Researcher: The target is a DnaB-like helicase N-terminal domain-containing protein from the Pseudomonas aeruginosa group: MSRELYSEEAEFGVLGAILQSALQQNQALVDEALSSVTAADFYFEDNAALFQAIKDCYEEGIPVDPVTVGVVRDVLPSGAKLIPYAGNIARNVPSVSYTHL

The starting design is a 79-residue minibinder: PKNMTEAERKERRAMIRRIIRGAAILFVRKYRAGKFGSRKEMVANFLDKIGLFAEIREVDDEEGALQLAREFIAEFLAQ

Modelled complex:
């Protein structure tokens, strides 16, 4: 029986790091994150859906950003609008704090 | 950010442009797939989302971003 470890803050941190790396045009970090993390790694449904929409943009070669990702998926499973949700994650996550992961 | 070099400002404008262009491509695809009732409805929804983008990215020239969005939509609809 596997042990599940989850934290909303940790999930926000991962998503925020992806969004900030894309903002900074750090493609190596974006590529690494998307190769190491899957939608199944997210416990919270909204975060899994956000990650999948990020991955869809990435696979299509569309720049990853809250606005482009929000065009792929407008509303999260909770009913929250994706763009403000992702924008809040990106704004509240300092880019420096995720270079140590 | 107020201490950005001219080269850094130019790179930021280019990235903003790429993002708006990417969003316009996706919106035109949705429009052609029948996800909007009219061209005007699609454009209004897109410009609302660009407004949110301008807030999130702290875009200095929001009117310029909205104008660019209109130009990309017109370009891609003409294809």
């Amino acid at each position: 029986m596997s042990r599940e470890l989850y934290s909303e803050e940790a999930e926000f941190g991962v998503l925020g790091a992806i969004l900030q790396s894309a903002l900074q045009q750090n493609q190596a970090l974006v590529d690494e994150a998307l190769s190491s993390v899957t939608a199944a790694d997210f416990y919270f449904e909204d975060n899994a859906a956000l990650f999948q929409a990020i991955k869809d943009c990435y696979e299509e070669g569309i720049p990853v950003d809250p606005v482009t990702v929000g065009v792929v998926r407008d509303v999260l499973p909770s009913g929250a609008k994706l763009i403000p949700y992702a924008g809040n994650i990106a704004r509240n996550v300092p880019s420096v704090s995720y270079t140590h992961l | 950010p107020k201490n950005m070099t001219e080269a850094e400002r130019k790179e930021r404008r280019a990235m903003i442009r790429r993002i708006i262009r990417g969003a316009a491509i996706l919106f035109v695809r949705k429009y052609r797939a029948g996800k909007f009732g009219s061209r005007k409805e699609m454009v209004a929804n897109f410009l609302d989302k660009i407004g949110l983008f301008a807030e999130i990215r702290e875009v200095d020239d929001e009117e310029g971003a909205l104008q660019l969005a209109r130009e990309f939509i017109a370009e891609f609809l003409a294809q």

Where do they meet?

Modeller: Two binder helices cover a nonpolar target patch that includes Ile62, Val67, Val71 and Ile83. Around it, binder Arg29, Lys49 and Arg57 form salt bridges with target Glu60, Asp74 and Asp65, respectively. All structures and outcomes here are computational estimates, not measurements.

Researcher: Would a binder with phenylalanine in place of Leu26, arginine in place of Lys49 and glutamate in place of Arg57 beat this parent sequence?

Modeller: Probably not; it is predicted to fall far short. No reliable pose emerges. Glutamate may repel target Asp65, formerly a salt-bridge partner, but the three effects cannot be separated.

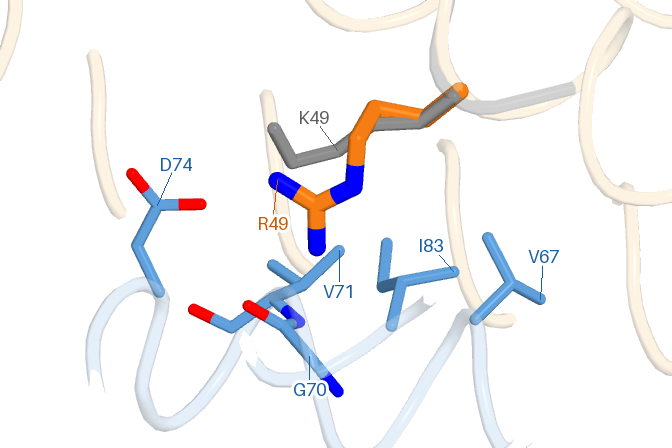
Arginine (orange) in place of Lys49 (gray), overlaid on the parent pose near target Asp74 and Ile83 (blue). These views use one predicted model apiece and draw its polar contacts as dashes; the text follows the consensus of the predictions, so the two can differ.

Researcher: What do tryptophan in place of Leu26, leucine in place of Phe27 and arginine in place of Lys49 do to the interaction?

Modeller: They loosen it greatly in the prediction, leaving the pose uncertain. Binder Leu26 fits against target Ile62, Thr68 and Val71, where tryptophan may be too bulky.

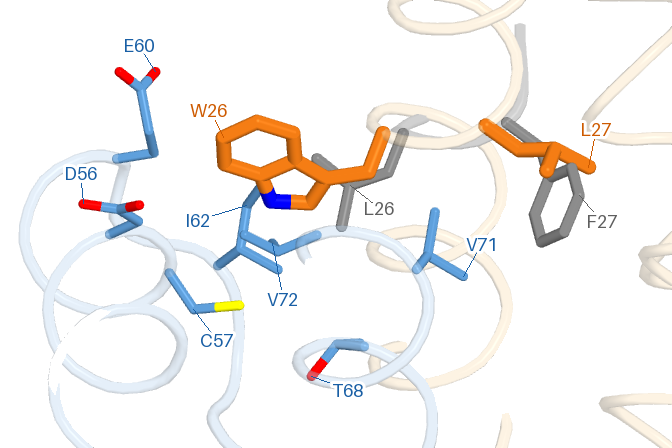
Tryptophan and leucine in place of Leu26 and Phe27, near target Ile62, Thr68 and Val71.

Researcher: With valine in place of Leu26, tryptophan in place of Glu55 and isoleucine in place of Arg57, do we lose affinity?

Modeller: Yes, predicted affinity falls sharply. The new contacts are unclear. Binder Glu55 has no steady partner to lose, so the shorter residue 26 or the missing salt bridge may matter more.

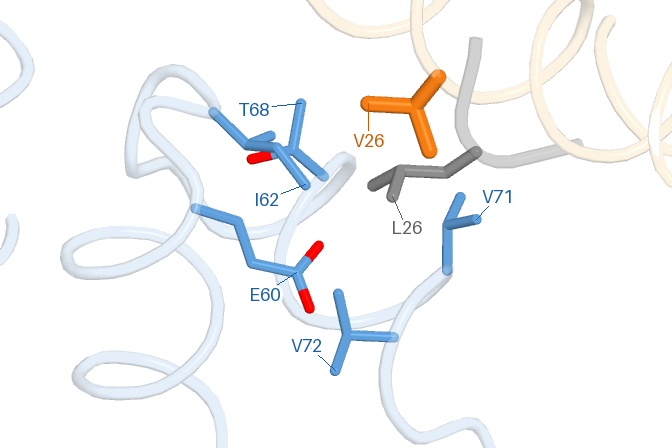
Valine in place of Leu26, near target Ile62, Thr68 and Val71.

Researcher: Is isoleucine in place of Arg57 alone beneficial, detrimental or neutral?

Modeller: Strongly detrimental, as computed, with no dependable pose. On the binder's second helix, Arg57 rests against target Leu23 and pairs with target Asp65. Isoleucine probably leaves that carboxylate without a polar partner.

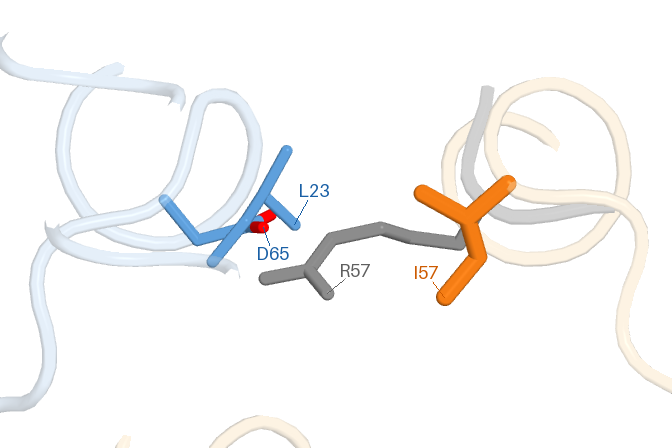
Isoleucine in place of Arg57, overlaid on the parent pose near target Leu23 and Asp65.

Researcher: Which way would leucine in place of Phe27, arginine in place of Phe53 and tyrosine in place of Glu55 move binding?

Modeller: Far downward, by prediction. The mutant cannot be placed reliably. Binder Phe53 covers target Asp65 and Val67, and arginine may replace that ring poorly despite the nearby acid.

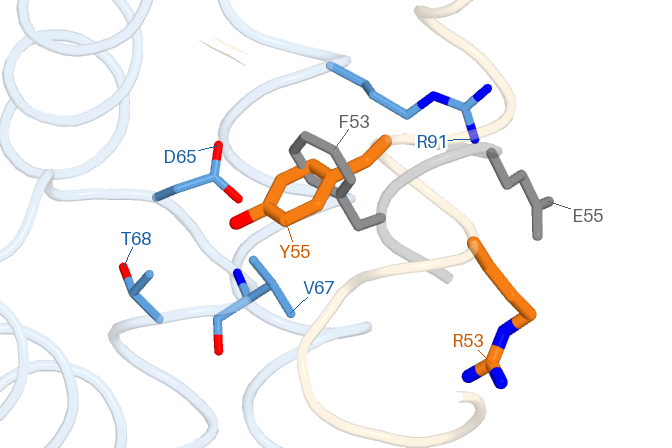
Arginine and tyrosine in place of Phe53 and Glu55, overlaid on the parent pose near target Asp65, Val67 and Arg91.

Researcher: With tyrosine in place of Gly22, arginine in place of Glu55 and leucine in place of Ile56, is the complex more or less stable?

Modeller: Much less stable, as modelled, and its geometry is uncertain. Binder Gly22 grazes target Ile62 and Thr68, perhaps leaving no room for a ring.

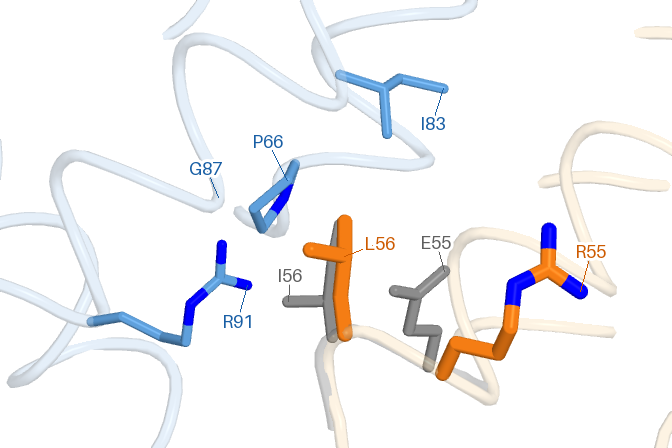
Arginine and leucine in place of Glu55 and Ile56, near target Gly87 and Arg91.

Researcher: Would a mutant with methionine in place of Ile19 beat the parent sequence?

Modeller: Probably not; expected binding is far weaker. Ile19, on the binder's first helix, lies against target Asp65. Its rigid, branched shape may matter, but without a trustworthy mutant pose the contacts do not explain so large a loss.

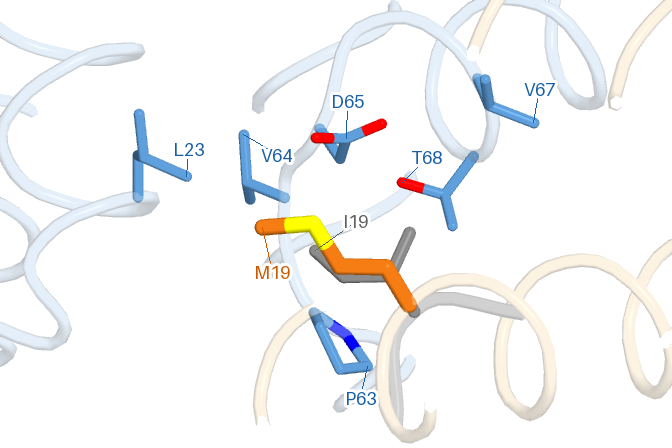
Methionine in place of Ile19, near target Leu23 and Asp65.

Researcher: Say what leucine in place of Glu11, histidine in place of Met15 and valine in place of Lys30 do to the interaction.

Modeller: They are predicted to loosen it. Binder residue 11 still brushes target Gln25, while His15 keeps methionine's packing there and adds a hydrogen bond to the target's Ala22 backbone. However, Val30 loses lysine's packing and backbone hydrogen bond with target Val71, which may outweigh that gain.

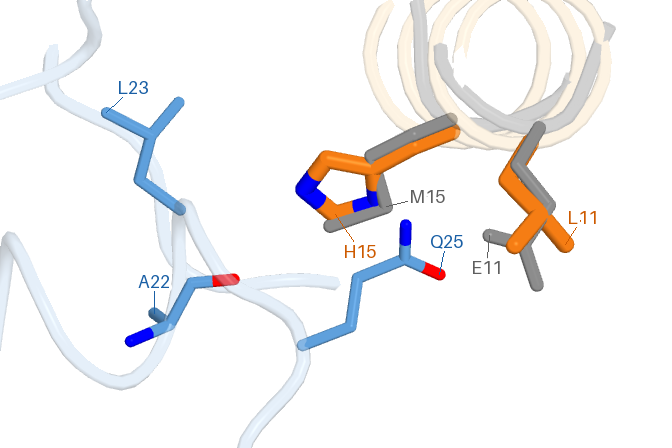
Leucine and histidine in place of Glu11 and Met15, near target Ala22 and Gln25.

Researcher: Do we lose affinity with leucine in place of Ala23, phenylalanine in place of Leu26 and valine in place of Arg57?

Modeller: Yes, computed affinity drops steeply, and no clear pose remains. Valine cannot pair with target Asp65, and the two enlarged side chains may crowd target Thr68.

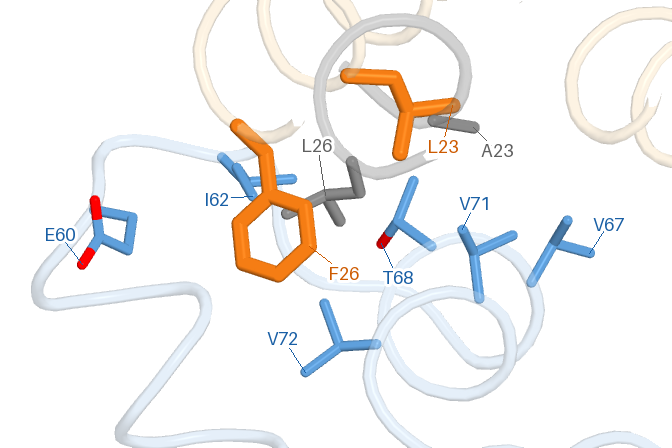
Leucine and phenylalanine in place of Ala23 and Leu26, near target Thr68 and Val71.

Researcher: How would you label isoleucine in place of Arg18, valine in place of Lys30 and tyrosine in place of Leu52?

Modeller: Highly detrimental in the prediction, with the contacts unresolved. Valine again removes the group that bonds to the target's Val71 backbone, and tyrosine may fit target Ile83 less well than leucine does.

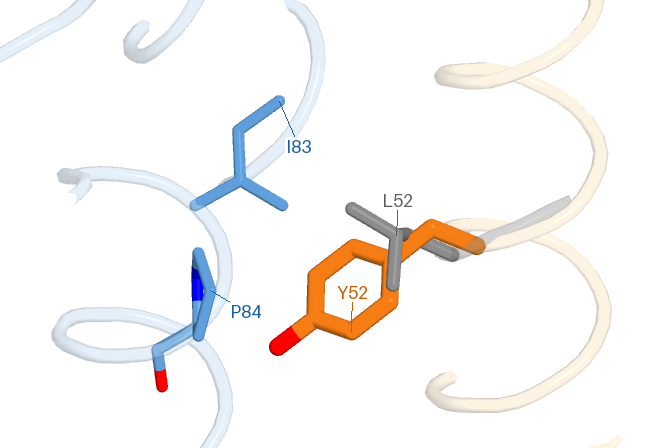
Tyrosine in place of Leu52, overlaid on the parent pose near target Ile83 and Pro84.

Researcher: In what direction, if any, would threonine in place of Ile56 move binding?

Modeller: Downward, as modelled. Ile56, on the binder's second helix, sits against target Gly87, whereas threonine only skims target Gly87 and Arg91. Glycine leaves an open patch that a larger nonpolar side chain probably covers better.

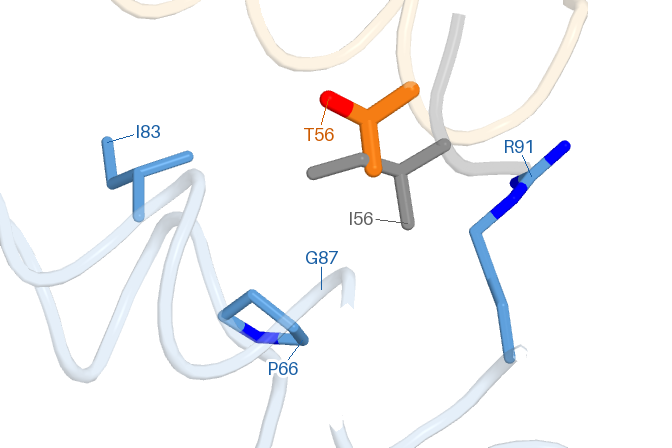
Threonine in place of Ile56, near target Gly87 and Arg91.

Researcher: Would serine in place of Gly22, phenylalanine in place of Lys30 and valine in place of Ile56 make the complex more or less stable?

Modeller: Far less stable, by computation, with no convincing pose. Crowding near target Thr68, the lost bond to target Val71 and thinner cover over target Gly87 could each contribute.

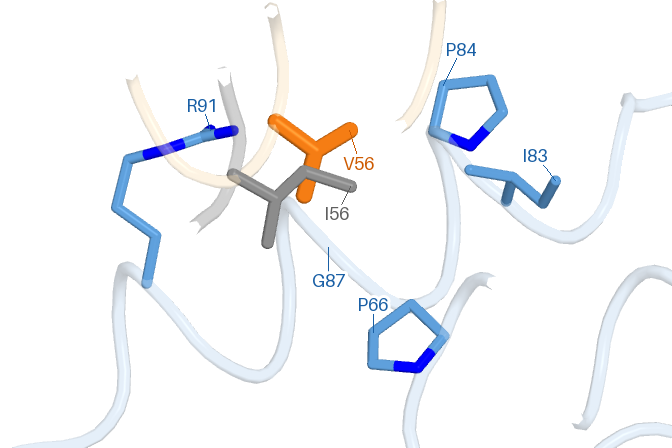
Valine in place of Ile56, near target Ile83 and Gly87.

Researcher: Assuming a mutant with alanine in place of Phe27 were built, would it beat the parent sequence?

Modeller: Most likely, yes, by a large predicted margin. On the binder's first helix, phenylalanine presses against target Val71, which alanine hardly reaches. Yet binder Ala23 now packs against target Thr68, and binder Lys49 against target Gly70 and Val71. Removing the ring seems to let both helices settle closer. This mutant becomes the parent sequence.

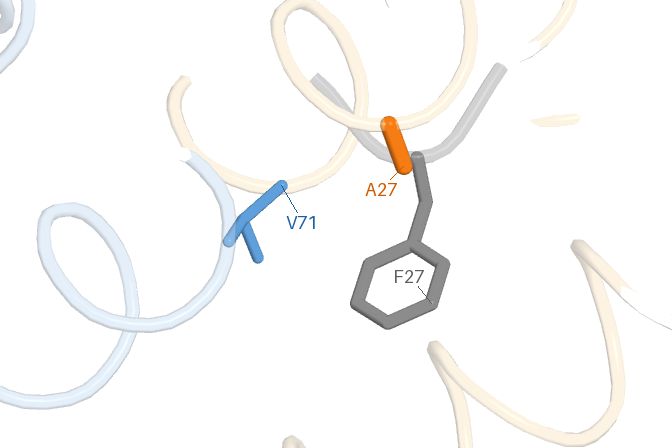
Alanine in place of Phe27, near target Val71.

Researcher: What do leucine in place of Arg18, serine in place of Leu26 and histidine in place of Arg57 do to the interaction?

Modeller: They loosen the modelled interaction, so the parent sequence stays. Leu18 loses arginine's hydrogen bond to target Gln25. Binder Leu26 spans target Ile62, Thr68, Val71 and Val72, but serine keeps only Val71. His57 hydrogen-bonds to target Asp65. Binder Met15 and Ile19 gain packing while Ala23, Ile25 and Lys49 lose some, suggesting a poorer fit over the central patch.

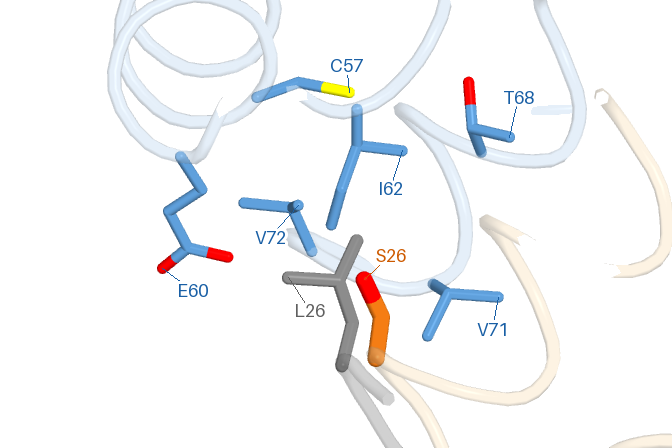
Serine in place of Leu26, near target Ile62, Thr68, Val71 and Val72.

Researcher: With histidine in place of Met15, methionine in place of Ala23 and arginine in place of Leu26, do we lose affinity?

Modeller: Yes, expected affinity falls a long way. The pose is unreliable, but arginine would plausibly bring charge into the nonpolar patch, and methionine may not fit where alanine meets target Thr68.

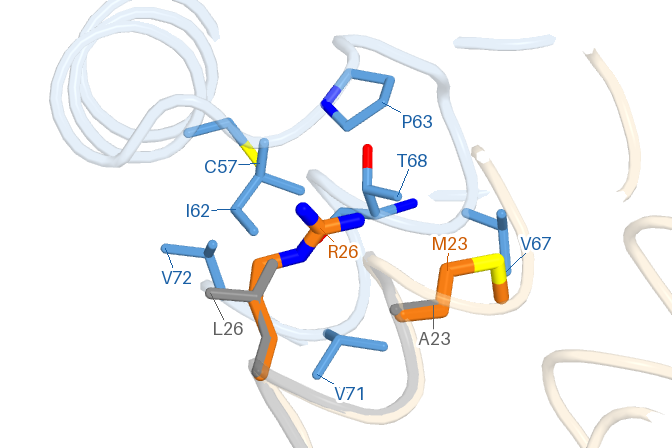
Methionine and arginine in place of Ala23 and Leu26, overlaid on the parent pose near target Ile62, Thr68 and Val71.

Researcher: Choose a label for aspartate in place of Asn45, histidine in place of Arg57 and valine in place of Ile73.

Modeller: Beneficial, by prediction, and all three are kept. Binder His57 trades the salt bridge with target Asp65 for a hydrogen bond and packing, and still meets target Leu23. Binder Asn45 has no steady contact, whereas aspartate puts a like charge near target Asp74. Binder residue 73 has no steady contact either way. The contacts do not settle which mutation helps.

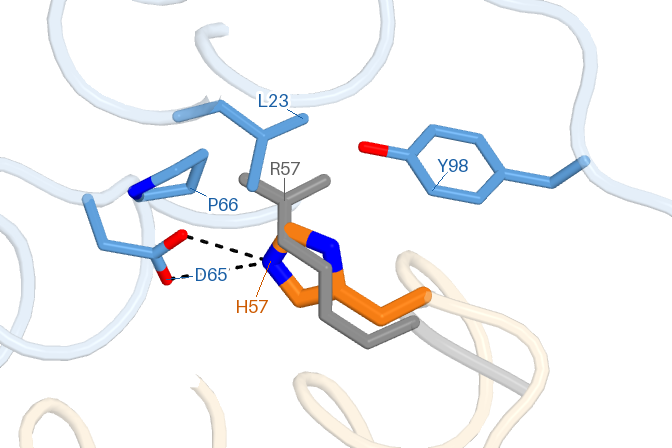
Histidine in place of Arg57, near target Leu23 and Asp65.

Researcher: Which design ranks best overall?

Modeller: The one carrying Ala27, Asp45, His57 and Val73, which has a confidently modelled interface and is predicted to bind far better than the start: PKNMTEAERKERRAMIRRIIRGAAILAVRKYRAGKFGSRKEMVADFLDKIGLFAEIHEVDDEEGALQLAREFVAEFLAQ

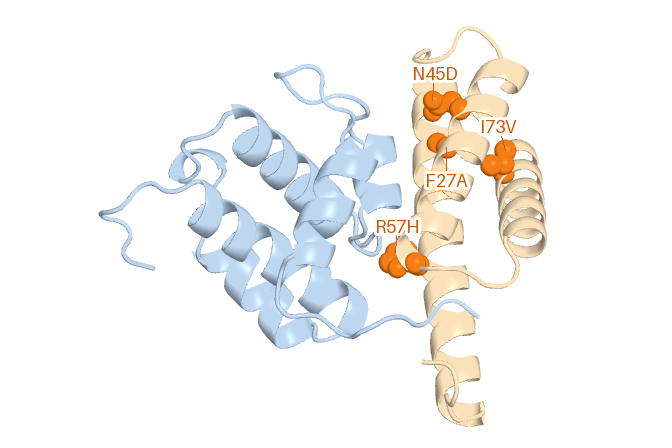
The final complex, with the target pale blue, the binder pale orange and side chains that differ from the start as orange spheres.

Researcher: What does this target want from a binder?

Modeller: The predictions favor a close nonpolar fit: leucine at binder position 26, isoleucine at 19 and 56, and alanine rather than a ring at 27. Phe53, Leu52 and small residues at 22 and 23 look worth keeping in the binder, although their evidence, like that for Leu26, comes from combined mutations.

Around that core, they favor arginine or histidine at 57 for target Asp65 and lysine at 30 for the target's Val71 backbone. Binder Arg29 and Lys49 remain paired with target Glu60 and Asp74. The changes to avoid are a nonpolar residue at 57, a smaller polar one at 56 and, more tentatively, extra bulk at 22, 23 or 26 or polarity at 26.